Researcher: The target is a bacterial YgiT-type zinc finger domain-containing protein: MKHCSIHGCPGEYFKQVINHLVTMSGKPVIIENVPAEVCQVCGDTLLDIETAEAIEGLLANPGQPVHTVPAYAMPEKAMAA

The starting binder is a nanobody: QVQLVESGGGLVQAGGSLRLSCAASGRTLLLTLMGWFRQAQGKEREFVATINTGDGSTYYTNSVKGRFTISRDDATNTVYLQMNSLKPEDTAIYYCAAQHRLGNGLIVDEDYYQYWGQGTQVTVSS

The two are predicted to dock like this:
């Protein structure tokens, strides 16, 4: 059992696979299938060293994307009538 | 593949000041949580202060609040601990520690820090 590392949080970490959103050169990029441990209460997320190094490698040299996703922008603020 | 190197320790009179530095090298892109721990002779290592570059947030143990300030220069991956109004009780080996993170968060439990420096001695005399 792995108690949450955040001061004052009574939660525990559970293993899960997450998607991580990062900004690269001003554009959003998703790193999928990241193995992590996530606190059930506060959502704090731990990475082991191997996973962190793999993410850094992807950010330095991402290669071909495995797929793409649609992106939508918030509309411009409507003018008051 | 991360190395942490502390400097700035030494002997100082009570009421004095010291500034500790910790330079990180290697794979540091996700190394956003860095902090300081200390161990006095005959005691367990204890948390002192931590900083997360994601949001700039900091956290201090109660006994150093108002006297110590943690800061970080992201361009050089160097964390600093400015120690003012030093007391004999602050005498210890000070260790820099760091963790890879995907976001915010401040951790006081040493068991979650992945990298550690060799330590620098701070001695505060009366």
């Amino acid at each position: 059992m792995k108690h949450c590392s955040i001061h004052g949080c009574p939660g525990e970490y559970f293993k899960q696979v997450i998607n991580h959103l990062v900004t690269m050169s001003g554009k959003p990029v998703i790193i999928e299938n990241v193995p992590a441990e996530v606190c059930q209460v506060c959502g704090d997320t731990l990475l082991d060293i191997e996973t962190a190094e793999a993410i850094e490698g992807l950010l330095a040299n991402p290669g071909q994307p495995v797929h793409t996703v649609p992106a939508y922008a918030m509309p411009e603020k409507a003018m008051a009538a | 593949q991360v190395q942490l190197v502390e400097s700035g320790g030494g002997l100082v009179q009570a009421g004095g000041s010291l500034r500790l530095s910790c330079a990180a090298s290697g794979r540091t892109l996700l190394l956003t949580l860095m902090g300081w721990f200390r161990q006095a002779q005959g005691k367990e290592r204890e948390f002192v202060a931590t900083i997360n570059t994601g949001d700039g947030s900091t956290y201090y143990t109660n006994s150093v609040k108002g006297r110590f300030t943690i800061s970080r220069d992201d361009a050089t991956n160097t964390v600093y601990l400015q120690m003012n109004s030093l007391k004999p009780e602050d005498t210890a080996i000070y260790y820099c520690a760091a963790q890879h993170r995907l976001g915010n968060g401040l951790i006081v439990d040493e068991d979650y820090y992945q990298y550690w420096g060799q330590g620098t001695q701070v001695t505060v005399s009366s």

Where do they meet?

Modeller: The binder's CDR1 loop faces a target helix bearing Ala52, Ile55 and Glu56. CDR3 reaches that helix too, along with the Asp44 to Leu47 stretch and the N-terminal region. Numbering is sequential along each chain, not an antibody scheme. All structures and binding effects here are inferred by computation, not observed.

Researcher: Suppose the binder carries Arg101→Gly. What happens to binding?

Modeller: It probably weakens. Arg101 in CDR3 forms a salt bridge with target Asp44, which glycine cannot replace. The variant has no reliable pose.

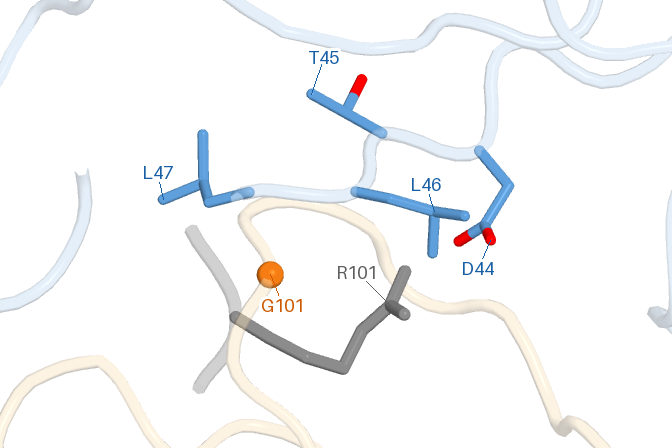
Arg101→Gly near Asp44, with the old side chain gray, the new one orange and target residues blue. The close-ups each come from a single predicted structure, whose polar contacts are dashed; the text counts only contacts that most of the models share.

Researcher: With Arg27→Gln, Tyr59→His and Leu102→Pro, is binding tightened or loosened?

Modeller: Greatly loosened, the prediction says. The original residues rest against the target's Glu53, His7, and His20 and Leu47, respectively. Proline might distort CDR3, but the variant's placement is uncertain and no substitution can be singled out.

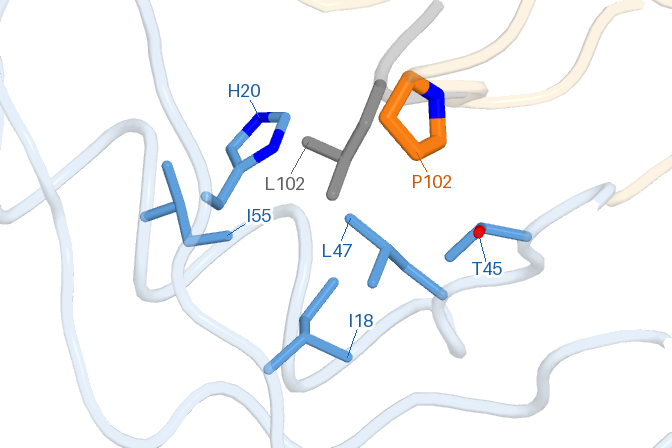
Leu102→Pro near target His20 and Leu47.

Researcher: Would Leu30→Phe help or hurt?

Modeller: It is predicted to hurt. Leu30 in CDR1 nestles against target Ala52, Ile55 and Glu56. A rigid ring may fit poorly there, though no dependable pose shows this.

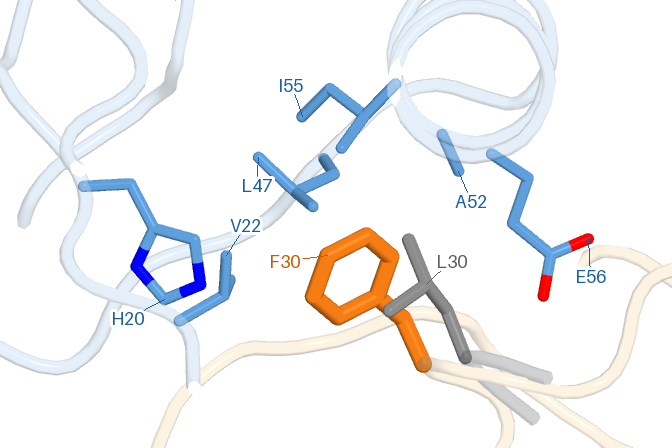
Leu30→Phe beside target Ala52, Ile55 and Glu56.

Researcher: What happens if Thr28→His, His100→Tyr and Gly103→Thr go in together?

Modeller: Predicted binding increases. His100 touches only target Ala52, whereas the larger Tyr100 also covers Ile49, Glu53 and Glu56. Thr103 adds a hydrogen bond to Asp44, and His28, like threonine, just grazes Glu56. The credit cannot be divided, and all three carry forward.

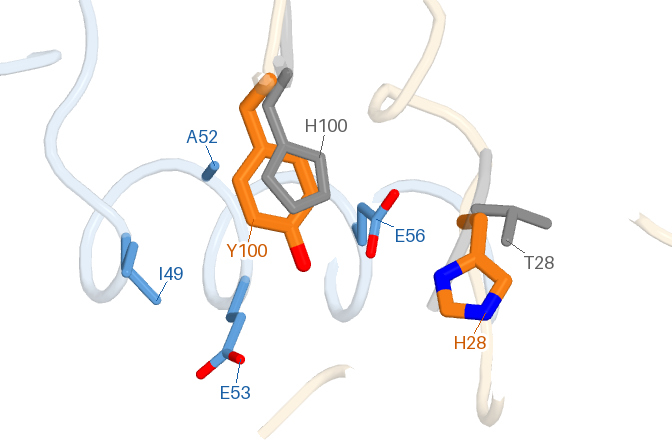
His100→Tyr and Thr28→His along target Ile49, Ala52, Glu53 and Glu56.

Researcher: Suppose we add Tyr115→Phe?

Modeller: Binding likely improves. Both rings lie against target Ile49, a hydrophobic contact needing no hydroxyl. Binder Tyr100 gains a hydrogen bond to Glu53 and His28 settles against Glu56, so the benefit may be indirect. Phe115 joins the best design so far.

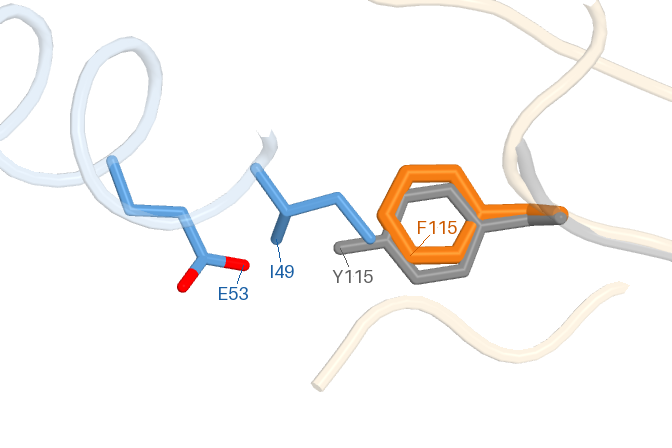
Tyr115→Phe near target Ile49 and Glu53.

Researcher: Do Leu30→Trp, Leu31→Tyr and Tyr112→Ile tighten or loosen binding?

Modeller: They loosen it sharply, by the look of the prediction, leaving no trustworthy pose. Tyr112 in CDR3 spans target Lys2, Ser5, Tyr13 and Leu46 and hydrogen-bonds to the His3 backbone. Isoleucine lacks that reach, but two bulkier residues near Glu56 could also be responsible.

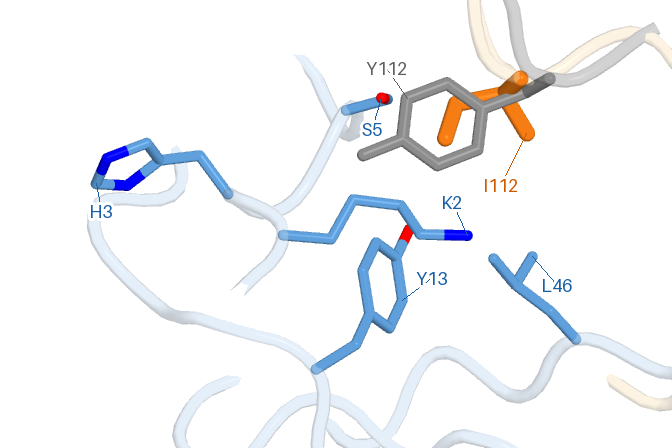
Tyr112→Ile among target Lys2, His3, Ser5, Tyr13 and Leu46.

Researcher: Would Leu29→Arg, Gly105→Leu and Tyr112→Lys help or hurt?

Modeller: Neither, really, as modelled. Arg29 adds a hydrogen bond to the target's Thr23 backbone, and Leu105 leans on Ile6 and Asp44. Lys112 hydrogen-bonds to Ser5 but gives up Lys2, His3 and Tyr13, while binder His28 loses Glu56. Gains may offset losses, and none is kept.

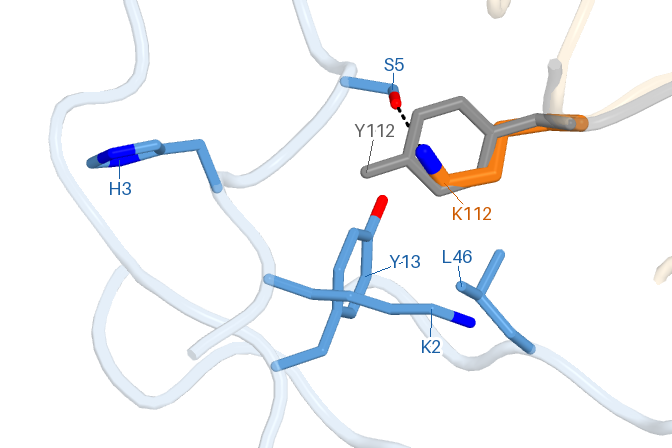
Tyr112→Lys near target Ser5, Tyr13 and Leu46.

Researcher: What happens with Leu29→Val?

Modeller: Predicted binding stays put. Position 29 hydrogen-bonds to target Glu56 through its backbone, which valine does equally well. Valine gains packing against Glu56 as binder Tyr100 loses it. Leucine stays.

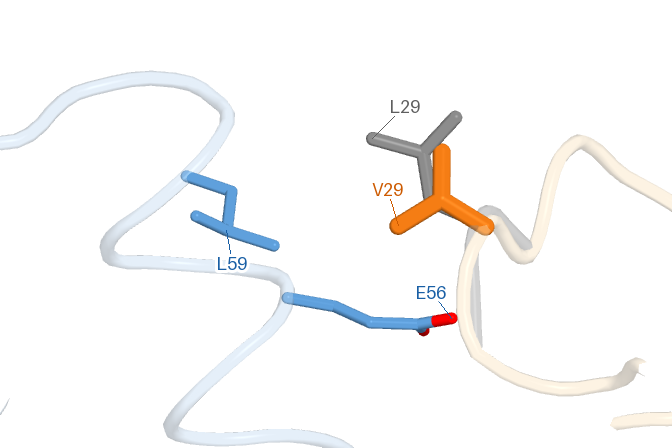
Leu29→Val near target Glu56 and Leu59.

Researcher: Suppose CDR2 carries Tyr59→Ala?

Modeller: Probably little change in binding. Tyr59 only brushes target His7 in the best design so far, so losing the ring seems to cost little. Alanine makes no lasting contact and is not adopted.

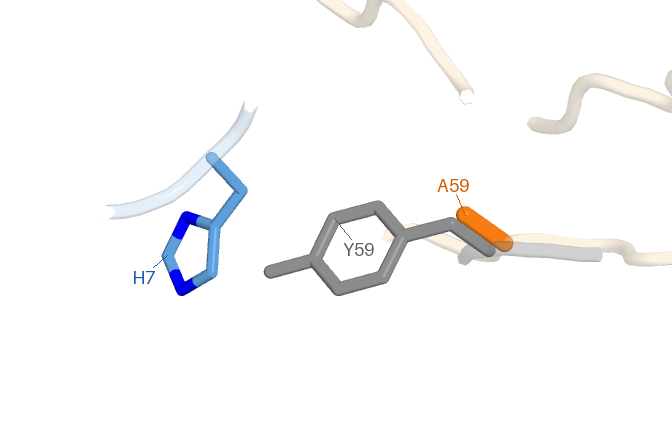
Tyr59→Ala near target His7.

Researcher: With Tyr100→Phe, Leu102→Phe and Tyr112→Gly, is binding tighter or looser?

Modeller: It is predicted to be far looser, without a convincing pose. Phe100 lacks the hydroxyl to bond with target Glu53, Phe102 puts a ring where leucine fits against His20, Leu47 and Ile55, and Gly112 removes a broadly packed side chain. Any could contribute.

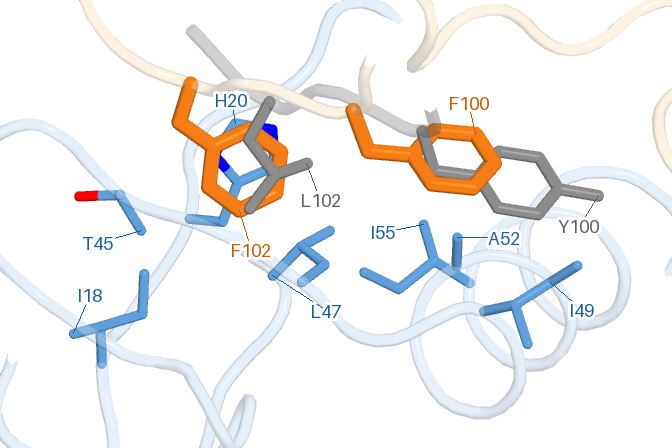
Leu102→Phe and Tyr100→Phe near target His20, Leu47, Ile49 and Ile55.

Researcher: Would Leu29→Gln, Leu30→Thr and Arg101→Lys help or hurt?

Modeller: Hurt, according to the prediction. Lys101 preserves the salt bridge to target Asp44, and Gln29 keeps the backbone bond to Glu56. Thr30 adds a hydrogen bond to Glu56 but abandons Ala52 and Ile55. That lost hydrophobic packing is a plausible cause, though binder His28 also loses Glu56, and Tyr100 loses Ile49.

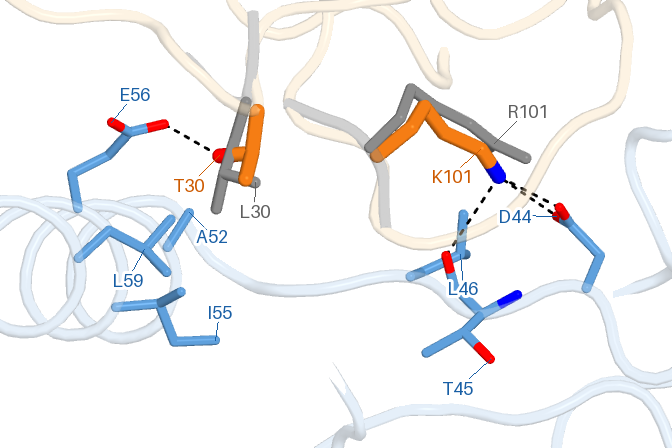
Leu30→Thr and Arg101→Lys near target Asp44, Ala52, Ile55 and Glu56.

Researcher: What happens with Leu30→Tyr, Leu102→Ser and Thr103→Val?

Modeller: Predicted binding falls steeply, and the pose is uncertain. Both leucines touching target Ile55 are replaced, one by a ring and one by a small polar residue. Valine also lacks threonine's hydroxyl for bonding to Asp44. Their effects cannot be separated.

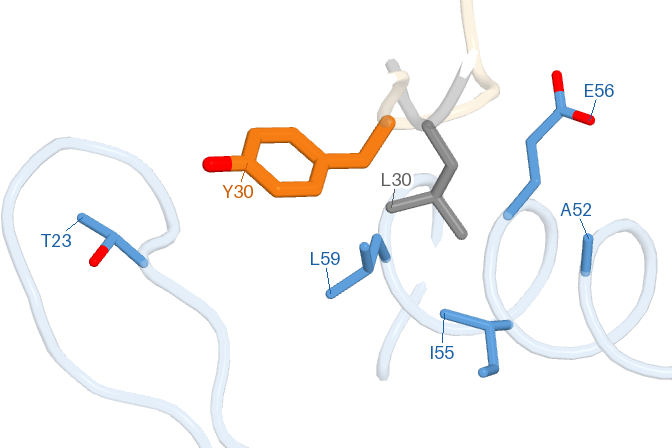
Leu30→Tyr near target Ala52, Ile55 and Glu56.

Researcher: Suppose we introduce Arg101→Leu?

Modeller: Binding probably weakens a great deal, and no reliable pose emerges. Leucine offers target Asp44 hydrocarbon in place of a positive charge. Together with the glycine result, this suggests the salt bridge matters.

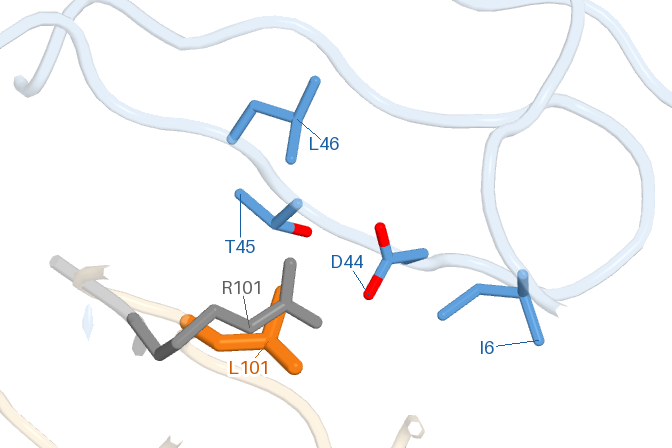
Arg101→Leu near target Asp44 and Thr45.

Researcher: Does Gln99→Met tighten or loosen binding?

Modeller: It tightens it, by the look of the prediction. Both residues scarcely reach target Leu46, so direct contact does not explain this. Methionine may help position CDR3: Arg101 gains a hydrogen bond to the target's Thr45 backbone and Thr103 presses against Asp44, although His28 loses packing on Glu56. Met99 carries forward.

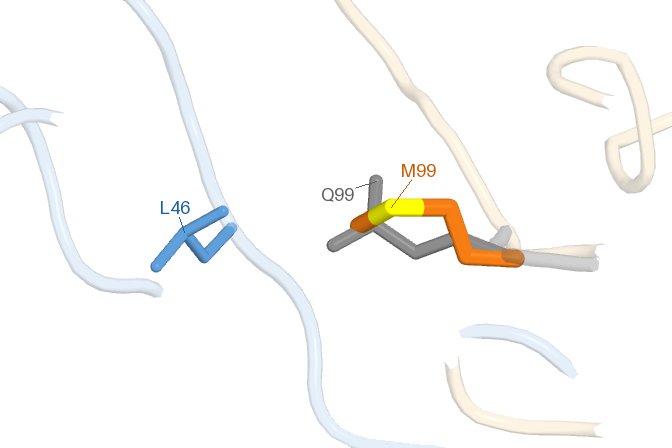
Gln99→Met near target Leu46.

Researcher: Would His28→Arg help or hurt?

Modeller: Neither is expected. Histidine hydrogen-bonds to target Glu56, while arginine merely lies against it, forming no salt bridge despite the opposite charges. His28 stays.

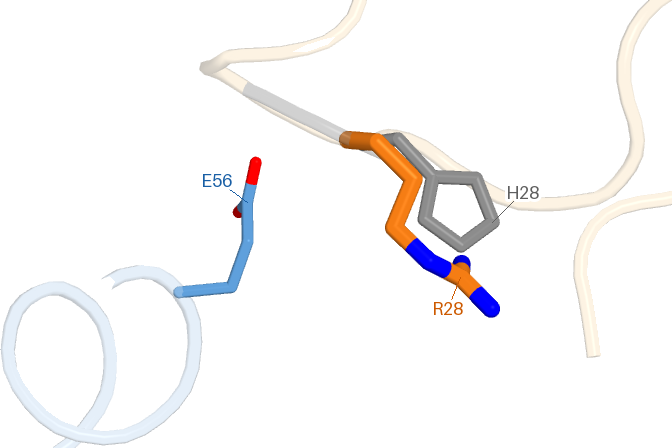
His28→Arg beside target Glu56.

Researcher: What happens with Gly105→Asp?

Modeller: Predicted binding decreases. Glycine hardly touches target Ile6 and Asp44. Aspartate contacts Ile6 but brings its negative charge close to Asp44, and repulsion is the likely problem. Binder Thr103 also loses its packing on Asp44 and its bond to the Thr45 backbone.

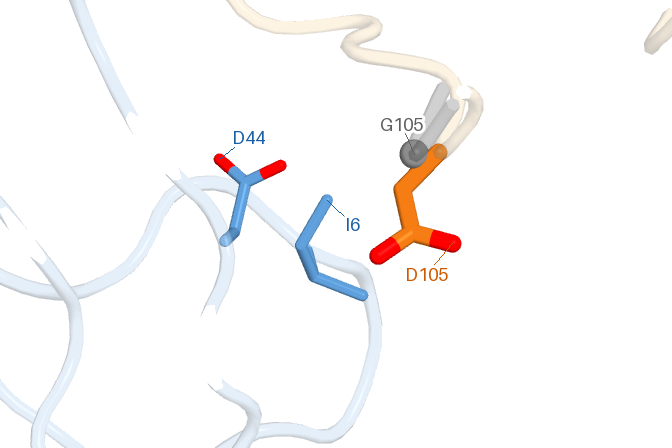
Gly105→Asp near target Ile6 and Asp44.

Researcher: Suppose the binder has Thr103→Ser?

Modeller: Probably little change. Serine retains a hydroxyl and the hydrogen bonds to target Asp44 and the Thr45 backbone, losing only packing against Asp44. Threonine's methyl seems dispensable, but Thr103 remains.

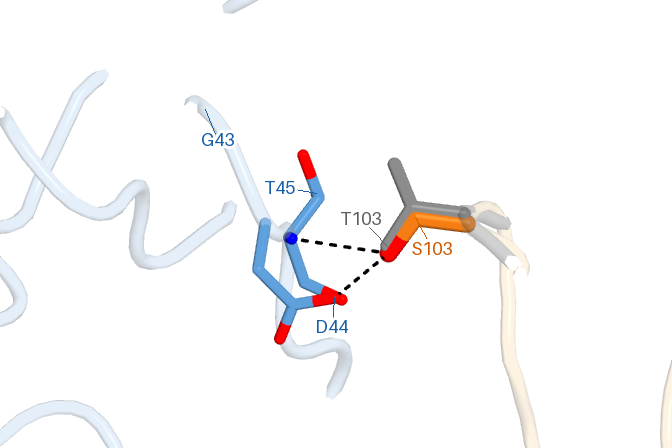
Thr103→Ser beside target Asp44 and Thr45.

Researcher: With Leu30→Ala, is binding tightened or loosened?

Modeller: Greatly loosened, in the prediction, with no dependable pose. Alanine is presumably too short to cover target Ala52 and Ile55. Since phenylalanine also fares worse, this spot seems to favor leucine's size and shape.

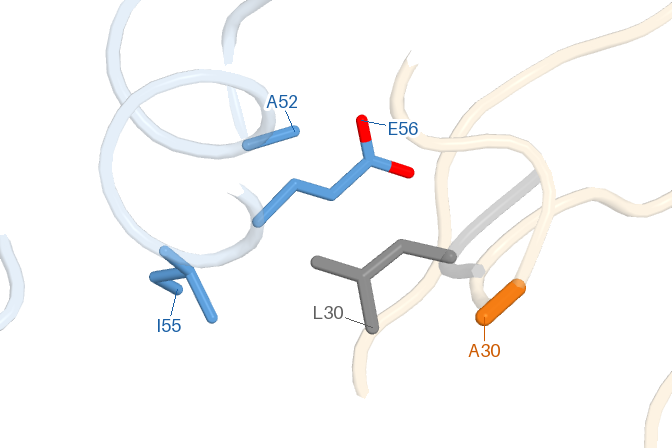
Leu30→Ala, laid onto the earlier design's pose, near target Ala52, Ile55 and Glu56.

Researcher: Would Thr103→Ile help or hurt?

Modeller: It is expected to hurt. Isoleucine sits against target Asp44 and Thr45 but loses both hydrogen bonds, and binder Leu29 slips off Leu59. With serine tolerated, the hydroxyl appears to be what counts.

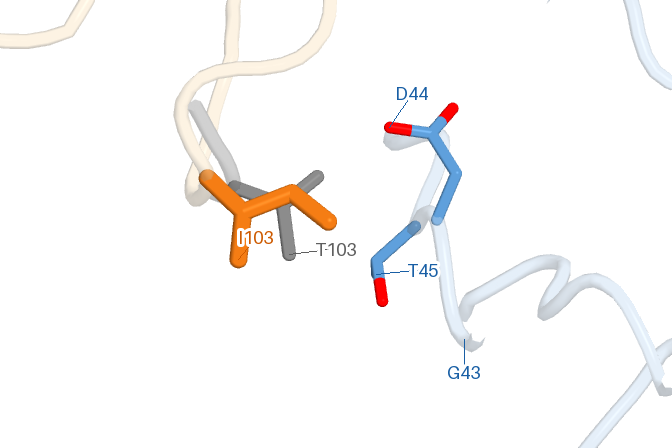
Thr103→Ile beside target Asp44 and Thr45.

Researcher: Which design is best overall?

Modeller: The one with Thr28→His, Gln99→Met, His100→Tyr, Gly103→Thr and Tyr115→Phe. It has a confidently modelled interface and is predicted to bind far better than the start: QVQLVESGGGLVQAGGSLRLSCAASGRHLLLTLMGWFRQAQGKEREFVATINTGDGSTYYTNSVKGRFTISRDDATNTVYLQMNSLKPEDTAIYYCAAMYRLTNGLIVDEDYYQFWGQGTQVTVSS

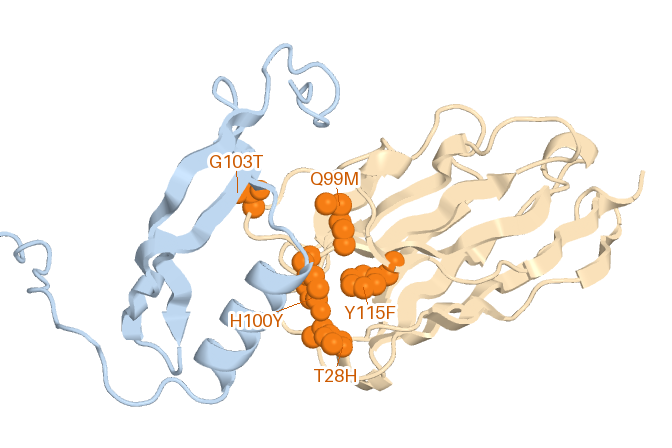
The final complex, with the target pale blue, the binder pale orange and side chains that differ from the start as orange spheres.

Researcher: So what does this target want from a binder?

Modeller: Around target Asp44 and Thr45, the predictions favor a positive charge at binder position 101 and a small hydroxyl-bearing residue at 103. Along the helix, they favor leucine at 30 against Ala52 and Ile55, and phenylalanine at 115 against Ile49. Methionine at 99 helps, perhaps indirectly.

Tyr100 on the helix, Leu102 against His20, Leu47 and Ile55, and Tyr112 across Ser5, Tyr13 and Leu46 also carry the interface, though they are only changed alongside other substitutions. Positions 28, 29 and 59 tolerate the single replacements tried.

The predictions argue against removing the charge at 101, shrinking Leu30 or making it aromatic, putting a hydrophobic side chain at 103, and placing an acid at 105 next to target Asp44.